# Side-chain swaps in a nanobody against an Enterococcus glyoxalase-family protein

The surface this nanobody covers is a glutamate-rich helix and a neighboring loop, with hydrophobic side chains among the charges. It belongs to a glyoxalase/fosfomycin resistance/dioxygenase domain-containing protein from Enterococcus.

Target sequence: MYQQLTANLMVDSIEETLVFYQEKLSFSLVASVPNDEGYLQFAIVEKDGLHLMFQERRNLIKEYPMLETSATKPGITLFIKVTDFDQLYQSLKSNVTLAADLHETFYGTKEFAILDNSGYVLTFAES

Starting nanobody: QVQLQESGGGLVQPGGSLRLSCAASGTGAKLLSAGWYRQAPGKERELVASIFRSGSLAYAESVEGRFTISRDNVKNTLYLQMNSLKPEDTAMYYCRDYRTNSWGQGTQVTVSS

A model of the two together, with the target as the first chain:
């Protein structure tokens, strides 16, 4: 029986990613793993019971060599349903890069999308 | 354990300048990714400026163009050059190391006529 799904995103800098998710999206740090070179190789963040994992590119490729790449290039997007949608949009619209500005879908809900510090697209949708 | 010590705060007139310093010490003190935060009376602590291991910089909109973050990797010291200070910049300023999530005790900056 499947119990939980958590995305693990390839990033070039865990520290820069943590500051983005903490300061812009109000995530909290759950755990981190340092390396021997004086920076972080892995981290887990949480907000409202939702978890995301981040792994530094070279460390992730060492674990899974089939992911080999010379630069982080996001190949997924994240779709996040939220309550208090209007408040979230007002707090973010001038503080992050928008990938898609506020719009209404054909099924009548509001959405917008942002870019994180690594270029991952996060779509926020009215619940 | 990383220990952070801020200095350089004080009283200054509007339009003046101050330079804050944050010295890191202890095992593993490197300040490769770090930033400055501030907290004014009755307000939440807010991010002012960040510098990352890559050399990337980020600034709060309210200070961009007036403040400059920098570091000295040999001295393990983080700096904040604050120019064109306004009364709204009055706050306790804190240094934070992002790798260890360590904070300093803060240094007071007061901008008044």
């Amino acid at each position: 029986m499947y119990q939980q799904l958590t995305a693990n995103l390839m990033v070039d800098s865990i520290e820069e990613t943590l500051v983005f998710y903490q300061e812009k999206l109000s995530f909290s740090l759950v755990a981190s793993v340092p390396n021997d070179e004086g920076y972080l190789q892995f981290a887990i963040v949480e907000k409202d019971g939702l978890h995301l994992m981040f792994q530094e590119r070279r460390n992730l490729i060492k674990e899974y060599p089939m992911l080999e790449t010379s630069a982080t290039k996001p190949g997924i997007t994240l779709f996040i349903k939220v309550t208090d949608f209007d408040q979230l949009y007002q707090s973010l619209k001038s503080n992050v890069t928008l990938a898609a500005d506020l719009h209404e879908t054909f099924y009548g809900t509001k959405e917008f999308a942002i870019l994180d510090n690594s270029g991952y697209v996060l779509t926020f949708a009215e619940s | 354990q990383v220990q952070l010590q801020e200095s350089g705060g004080g009283l200054v007139q509007p339009g003046g300048s101050l330079r804050l310093s944050c010295a890191a010490s202890g095992t593993g003190a490197k300040l490769l990714s770090a930033g400055w935060y501030r907290q004014a009376p009755g307000k939440e602590r807010e991010l002012v400026a960040s510098i990352f291991r890559s050399g990337s910089l980020a600034y709060a909109e309210s200070v961009e163009g007036r403040f400059t973050i920098s570091r000295d990797n040999v001295k393990n010291t983080l700096y904040l050059q604050m120019n064109s200070l306004k009364p709204e910049d009055t706050a306790m300023y804190y240094c934070r190391d992002y790798r260890t999530n360590s904070w300093g005790q803060g240094t007071q900056v007061t901008v008044s006529s």

Residues are numbered sequentially along each chain, without an antibody numbering scheme. The target helix presents E15, E16, V19, Q22 and E23, and the loop presents G38, Y39 and L40. The nanobody meets them with its three binding loops, CDR1 to CDR3, and part of its framework.

All structures and binding effects described here are computed predictions rather than measurements. Each candidate is built on the current lead, the best design so far, and compared with it.

## S33R, S56R and R99W

This candidate's engagement with the target likely fades sharply. In the starting design, binder S33 in CDR1 rests against target E15, and binder S56 in CDR2 grazes target E16. Binder R99 in CDR3 lies along target G38, Y39 and L40, hydrogen-bonding to the G38 backbone. The candidate cannot be placed reliably, and no single swap can be blamed.

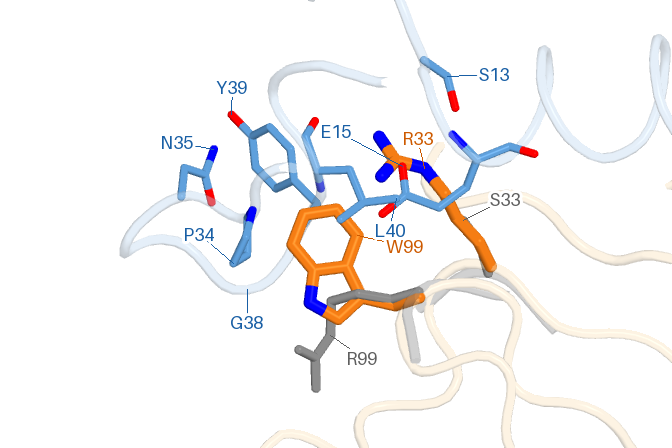
R99W and S33R overlaid on the earlier pose near target E15, G38, Y39 and L40, with old side chains gray, new ones orange and target residues blue. Only one of the repeated predictions is pictured each time, with dashes for its possible hydrogen bonds; the text goes by what most predictions agree on, which may be fewer bonds.

## Y98W

The Y98W variant should bind far less tightly than the current lead. Binder Y98 in CDR3 sits against target E15 and V19, whereas tryptophan leaves no convincing model of the complex. Its larger double ring may not fit against the helix.

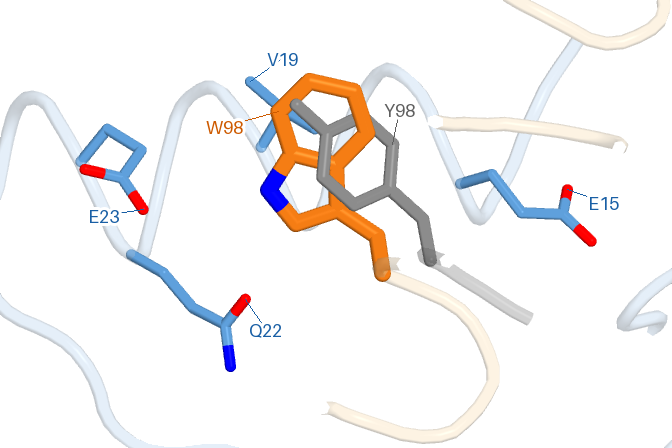
Y98W beside target E15, V19, Q22 and E23.

## S50W

Taken on its own, S50W appears to strongly disfavor binding in the model. Binder S50 in CDR2 only brushes target V19. A bigger side chain could in principle extend that contact, but the candidate has no dependable placement, suggesting too little room for tryptophan.

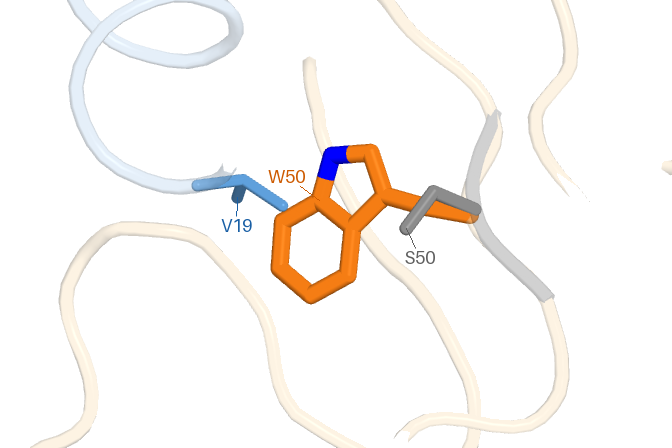
S50W overlaid on the earlier pose beside target V19.

## S33R, S54K and R96H

As a result of these swaps, much predicted affinity is lost. Binder S33 touches target E15, binder S54 skims target E16, and binder R96 in CDR3 makes a hydrogen bond to target Q22 and a salt bridge to E23. The new arrangement is too uncertain to separate the effects. Adding positive residues near an acidic helix is evidently no guarantee of improvement.

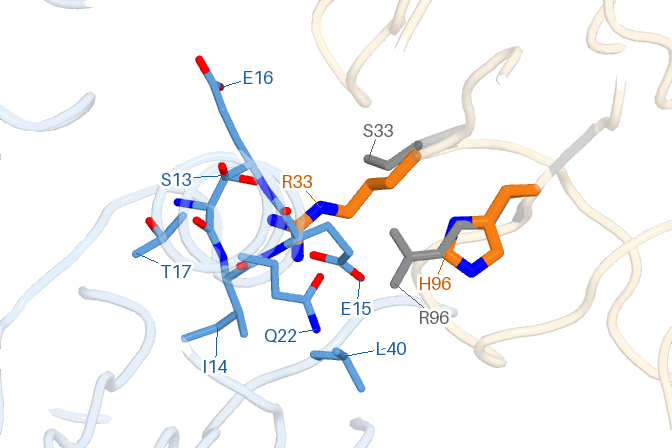
S33R and R96H overlaid on the earlier pose near target E15, E16 and Q22.

## R53L

Once R53L is introduced, the modelled interaction weakens greatly. Binder R53 in CDR2 hydrogen-bonds to the backbone of target D12 and leans on Y39, although it also lies near the like-charged target R58. Leucine removes that repulsion, yet yields no reliable complex. Losing a polar side chain may cost more than the relief is worth.

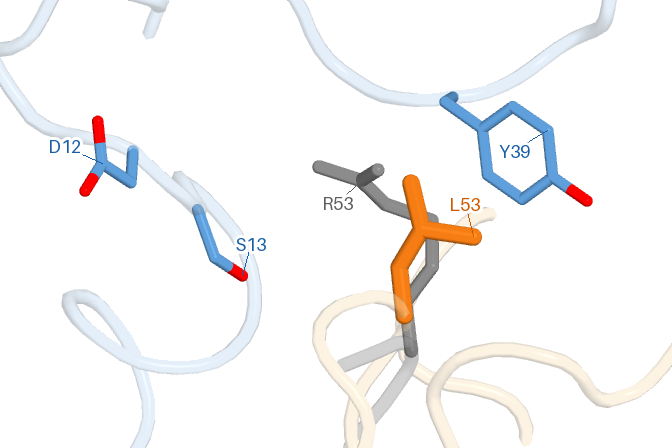
R53L beside target D12, S13 and Y39.

## F52D, S56D and Y98R

According to the prediction, this candidate binds far worse than the current lead. Binder F52 in CDR2 covers target E15, E16 and V19, with binder Y98 sharing E15 and V19. The swaps remove both rings and put two acids at positions near target E16. Either change could explain why no trustworthy pose emerges.

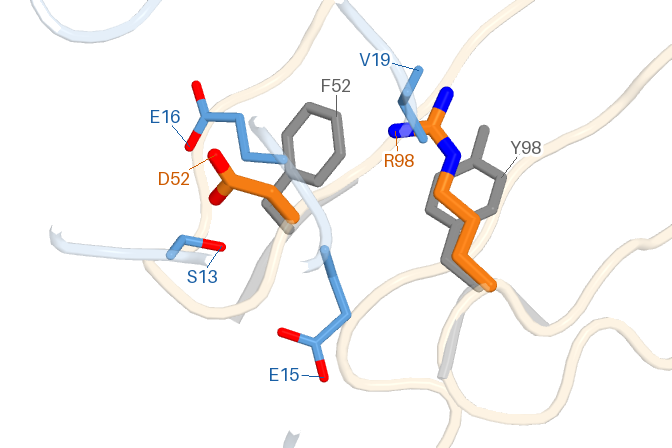
F52D and Y98R overlaid on the earlier pose near target E15, E16 and V19.

## S56K

The S56K variant's engagement with the target is predicted to intensify. Where serine hardly reaches target E16, the longer lysine lies against it and forms a salt bridge, a pairing of opposite charges that probably explains the gain. Binder R53 also ceases to sit near target R58. This candidate becomes the current lead.

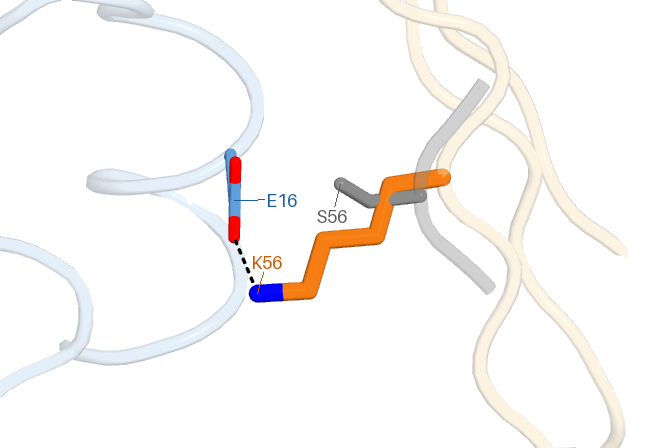
S56K beside target E16.

## R53P, R96G and Y98W

This candidate should bind much less tightly than the current lead. In that lead, binder R53 contacts target D12 and Y39, binder R96 hydrogen-bonds to target Q22, and binder Y98 covers target E15 and V19. No credible pose remains after the swaps. Y98W is already unfavorable alone in the starting design, and proline and glycine may also disturb the loops.

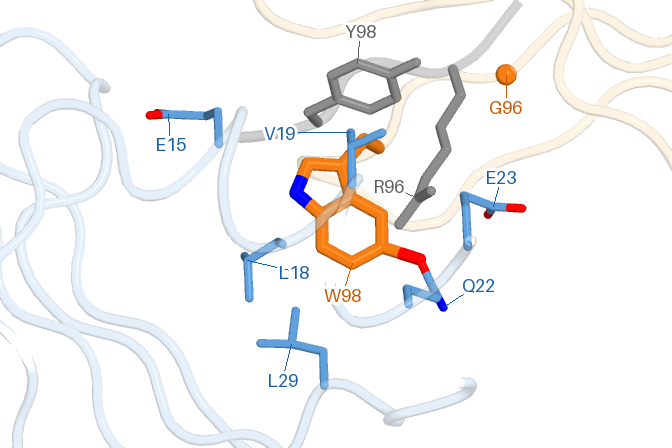
Y98W and R96G near target E15, V19, Q22 and E23.

## R96K, R99P and N101Q

Taken together, these CDR3 swaps appear to strongly favor binding in the model. Binder N101 has no steady partner, but glutamine, one carbon longer, hydrogen-bonds to target Q22 and rests on L29. Binder K96 only grazes Q22, giving up the arginine's hydrogen bond. Binder P99 touches target E15 and L40 and lets go of G38 and Y39, while binder R53 loses its bond to target D12.

The glutamine's reach is a plausible source of the gain, though this candidate cannot isolate it. All three swaps pass into the current lead.

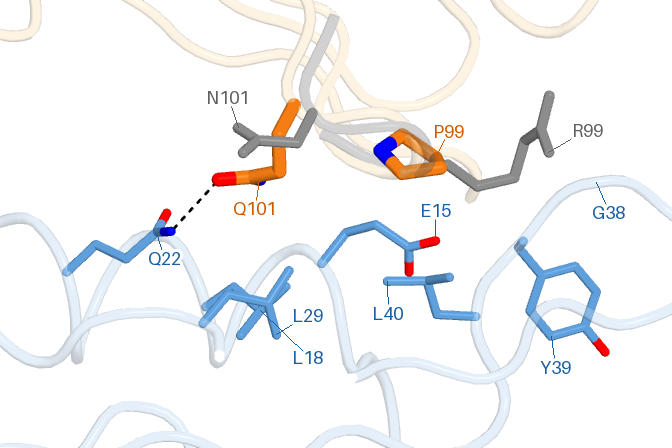
R99P and N101Q near target E15, Q22, L29 and L40.

## R53S

With R53S, predicted affinity is lost. In the current lead, binder R53 hydrogen-bonds to the backbone of target E37 and touches Y39. Serine keeps only the Y39 contact, and binder L32 now meets that ring too. The small side chain seems an incomplete substitute beside this loop.

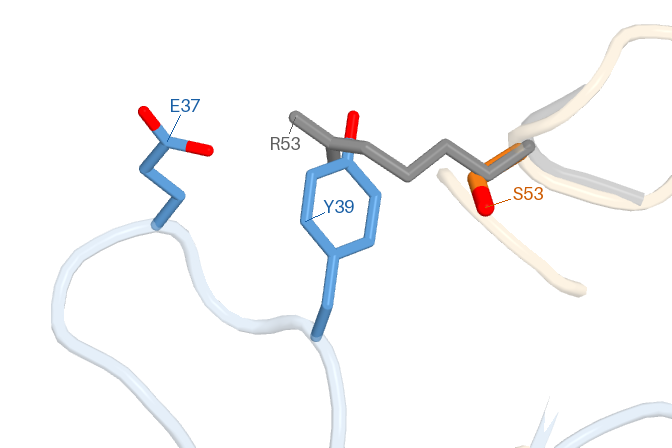
R53S beside target E37 and Y39.

## S33D, F52Y and Y98F

Once these swaps are introduced, the computed interaction weakens. Binder D33 still touches target E15 but now sets one negative charge against another. Binder Y52 keeps target E16 and V19 while losing E15, and binder F98 retains the tyrosine's contacts. A new salt bridge from binder R53 to target E15 does not compensate. Repulsion is a reasonable suspect, though it is not tested alone.

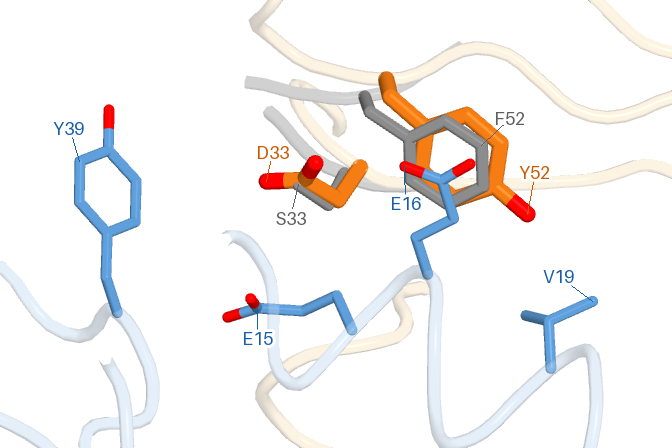
F52Y and S33D near target E15, E16, V19 and Y39.

## F52L, K56S and K96R

The prediction has this candidate binding far worse than the current lead. It removes the binder's F52 ring from the helix, gives up the salt bridge to target E16, and restores arginine near target Q22. With no reliable structure to inspect, each swap's share is unknown.

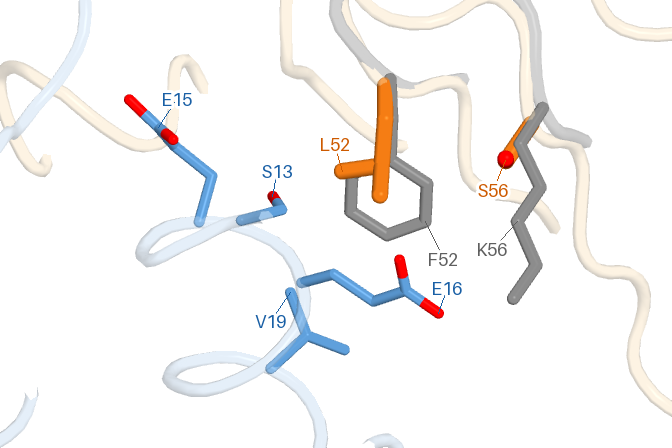
F52L and K56S overlaid on the earlier pose near target E15, E16 and V19.

## K56G

The K56G variant's modelled engagement with the target fades. Glycine makes no steady contact, so both the packing and the salt bridge with target E16 disappear. This supports the reading that the lysine's length and charge are useful here.

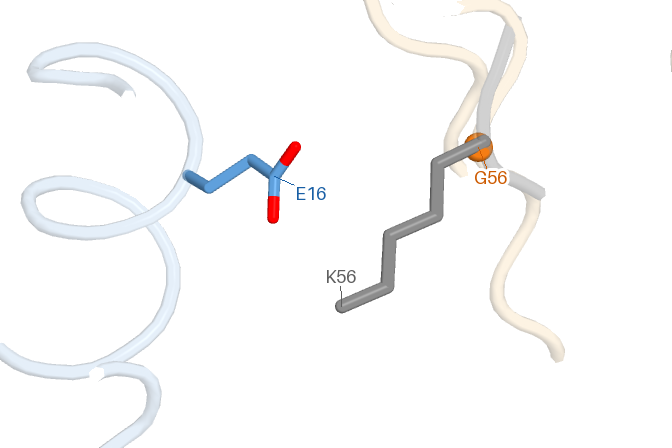
K56G beside target E16.

## F52G

The F52G variant should bind far less tightly than the current lead. Glycine removes the ring spanning target E15, E16 and V19, and the binder's position becomes uncertain. Phenylalanine probably supplies important hydrophobic packing against the valine and the carbon stems of the glutamates.

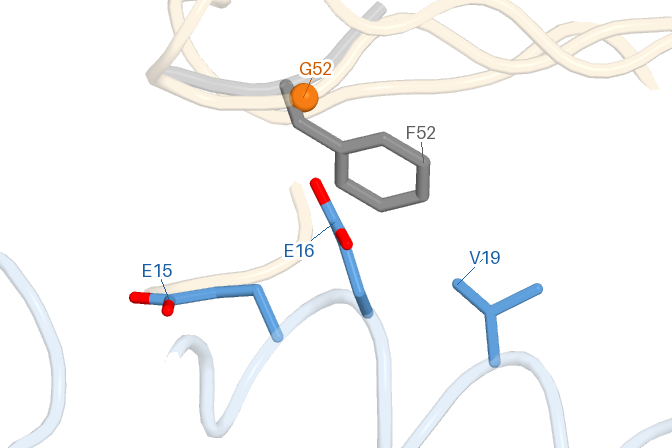
F52G beside target E15, E16 and V19.

## F52D

On its own, F52D is predicted to strongly disfavor binding. The same ring contacts are removed, and again no convincing complex results. Aspartate may also repel target E15 and E16, but the glycine result suggests that losing the ring is damaging enough.

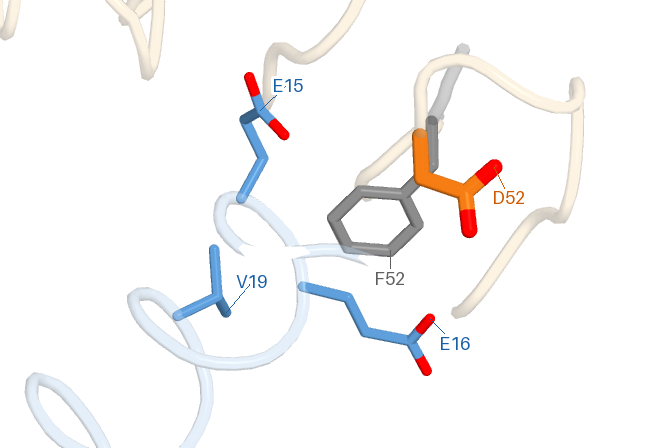
F52D overlaid on the earlier pose beside target E15, E16 and V19.

## P99D

As a result of P99D, a large amount of computed affinity is lost. Binder P99 touches target E15 and L40. Aspartate loses L40 and brings its negative charge close to E15, and the binder shifts on the target. Repulsion and lost packing probably both contribute.

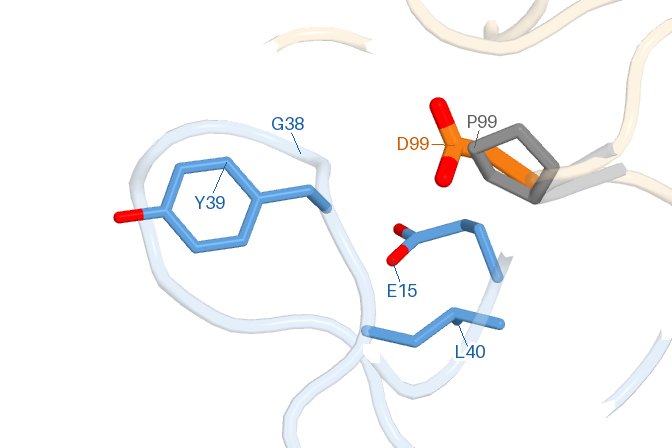
P99D near target E15, G38, Y39 and L40.

## R53H

Once R53H is introduced, the predicted interaction persists essentially unaltered. Histidine keeps the contact with target Y39 but lacks the hydrogen bond to E37, so that bond seems dispensable. Serine has the same partner and fares worse, a difference the contacts do not explain, though size may matter. The current lead keeps R53.

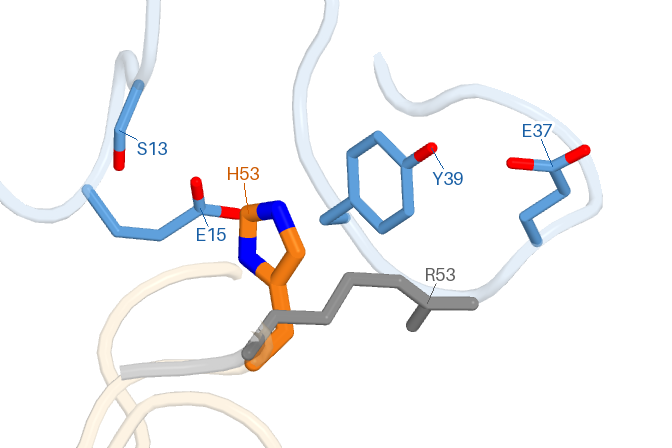
R53H near target E15, E37 and Y39.

## P99Y

According to the prediction, the P99Y variant binds about as well as the current lead. Tyrosine keeps target L40 and adds P34, G38 and Y39, but neither it nor binder F52 now touches target E15. The gains and losses may cancel, and the swap is not carried forward.

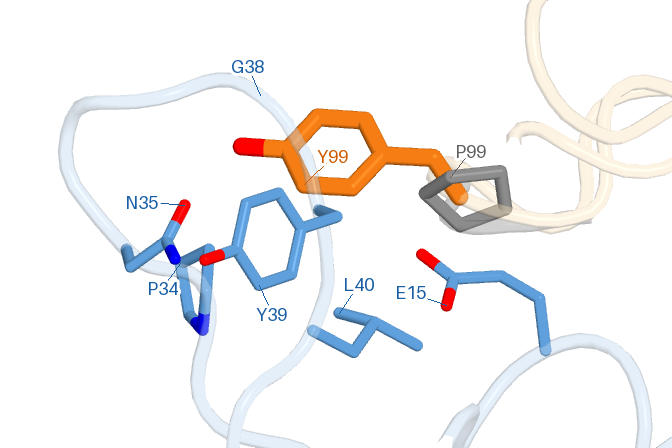
P99Y near target E15, P34, G38, Y39 and L40.

## P99R

The P99R variant's engagement with the target is expected to intensify. The restored arginine lies along target G38, Y39 and L40 and hydrogen-bonds to the G38 backbone. As with tyrosine, binder positions 52 and 99 lose contact with target E15, so the hydrogen bond or positive charge may make the difference. This candidate becomes the current lead, and it suggests that the earlier CDR3 gain comes from R96K, N101Q or both, rather than from proline.

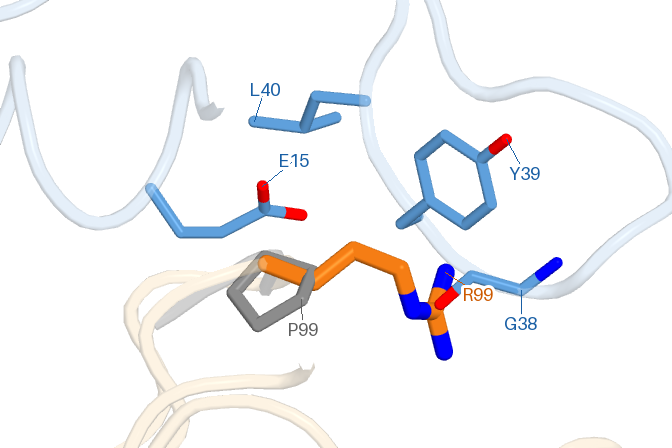
P99R near target E15, G38, Y39 and L40.

## The design carrying S56K, R96K and N101Q

The best design overall keeps these three swaps, with position 99 back at its original arginine. It is predicted to bind far better than the starting nanobody, and its interface is modelled with confidence.

Final sequence: QVQLQESGGGLVQPGGSLRLSCAASGTGAKLLSAGWYRQAPGKERELVASIFRSGKLAYAESVEGRFTISRDNVKNTLYLQMNSLKPEDTAMYYCKDYRTQSWGQGTQVTVSS

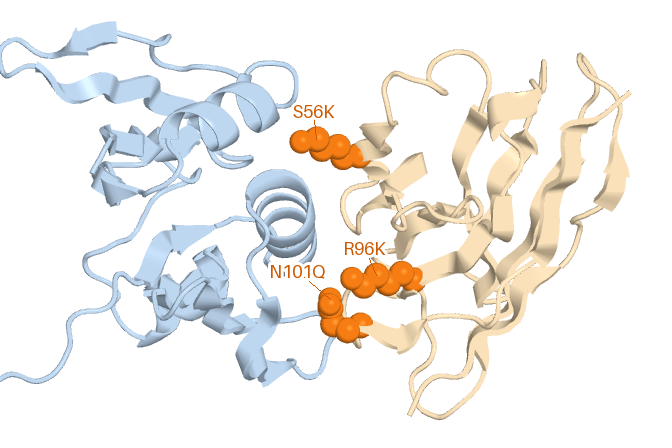
The whole final complex, with the target pale blue, the binder pale orange and the side chains changed by S56K, R96K and N101Q as orange spheres.

## What this target wants from a binder

The predictions favor an aromatic center, with binder F52 and Y98 covering target V19 and the neighboring glutamates. Around it, they favor polar side chains long enough to reach a partner: lysine at binder position 56 for target E16, and arginine at binder position 99 for the backbone of target G38. Binder Q101 reaches target Q22 and L29, though its benefit is seen only together with K96. Binder position 53, beside target Y39, seems to suit a sizeable polar residue such as arginine or histidine. The binder's framework Y37 hydrogen-bonds to target E23, but its importance is untested.

The predictions argue against stripping the ring from binder position 52 and against tryptophan at 50 or 98. They also disfavor acids facing target E15 and E16, most clearly at binder position 99. Serine remains the cautious choice at binder position 33, where replacements appear only in unfavorable combinations.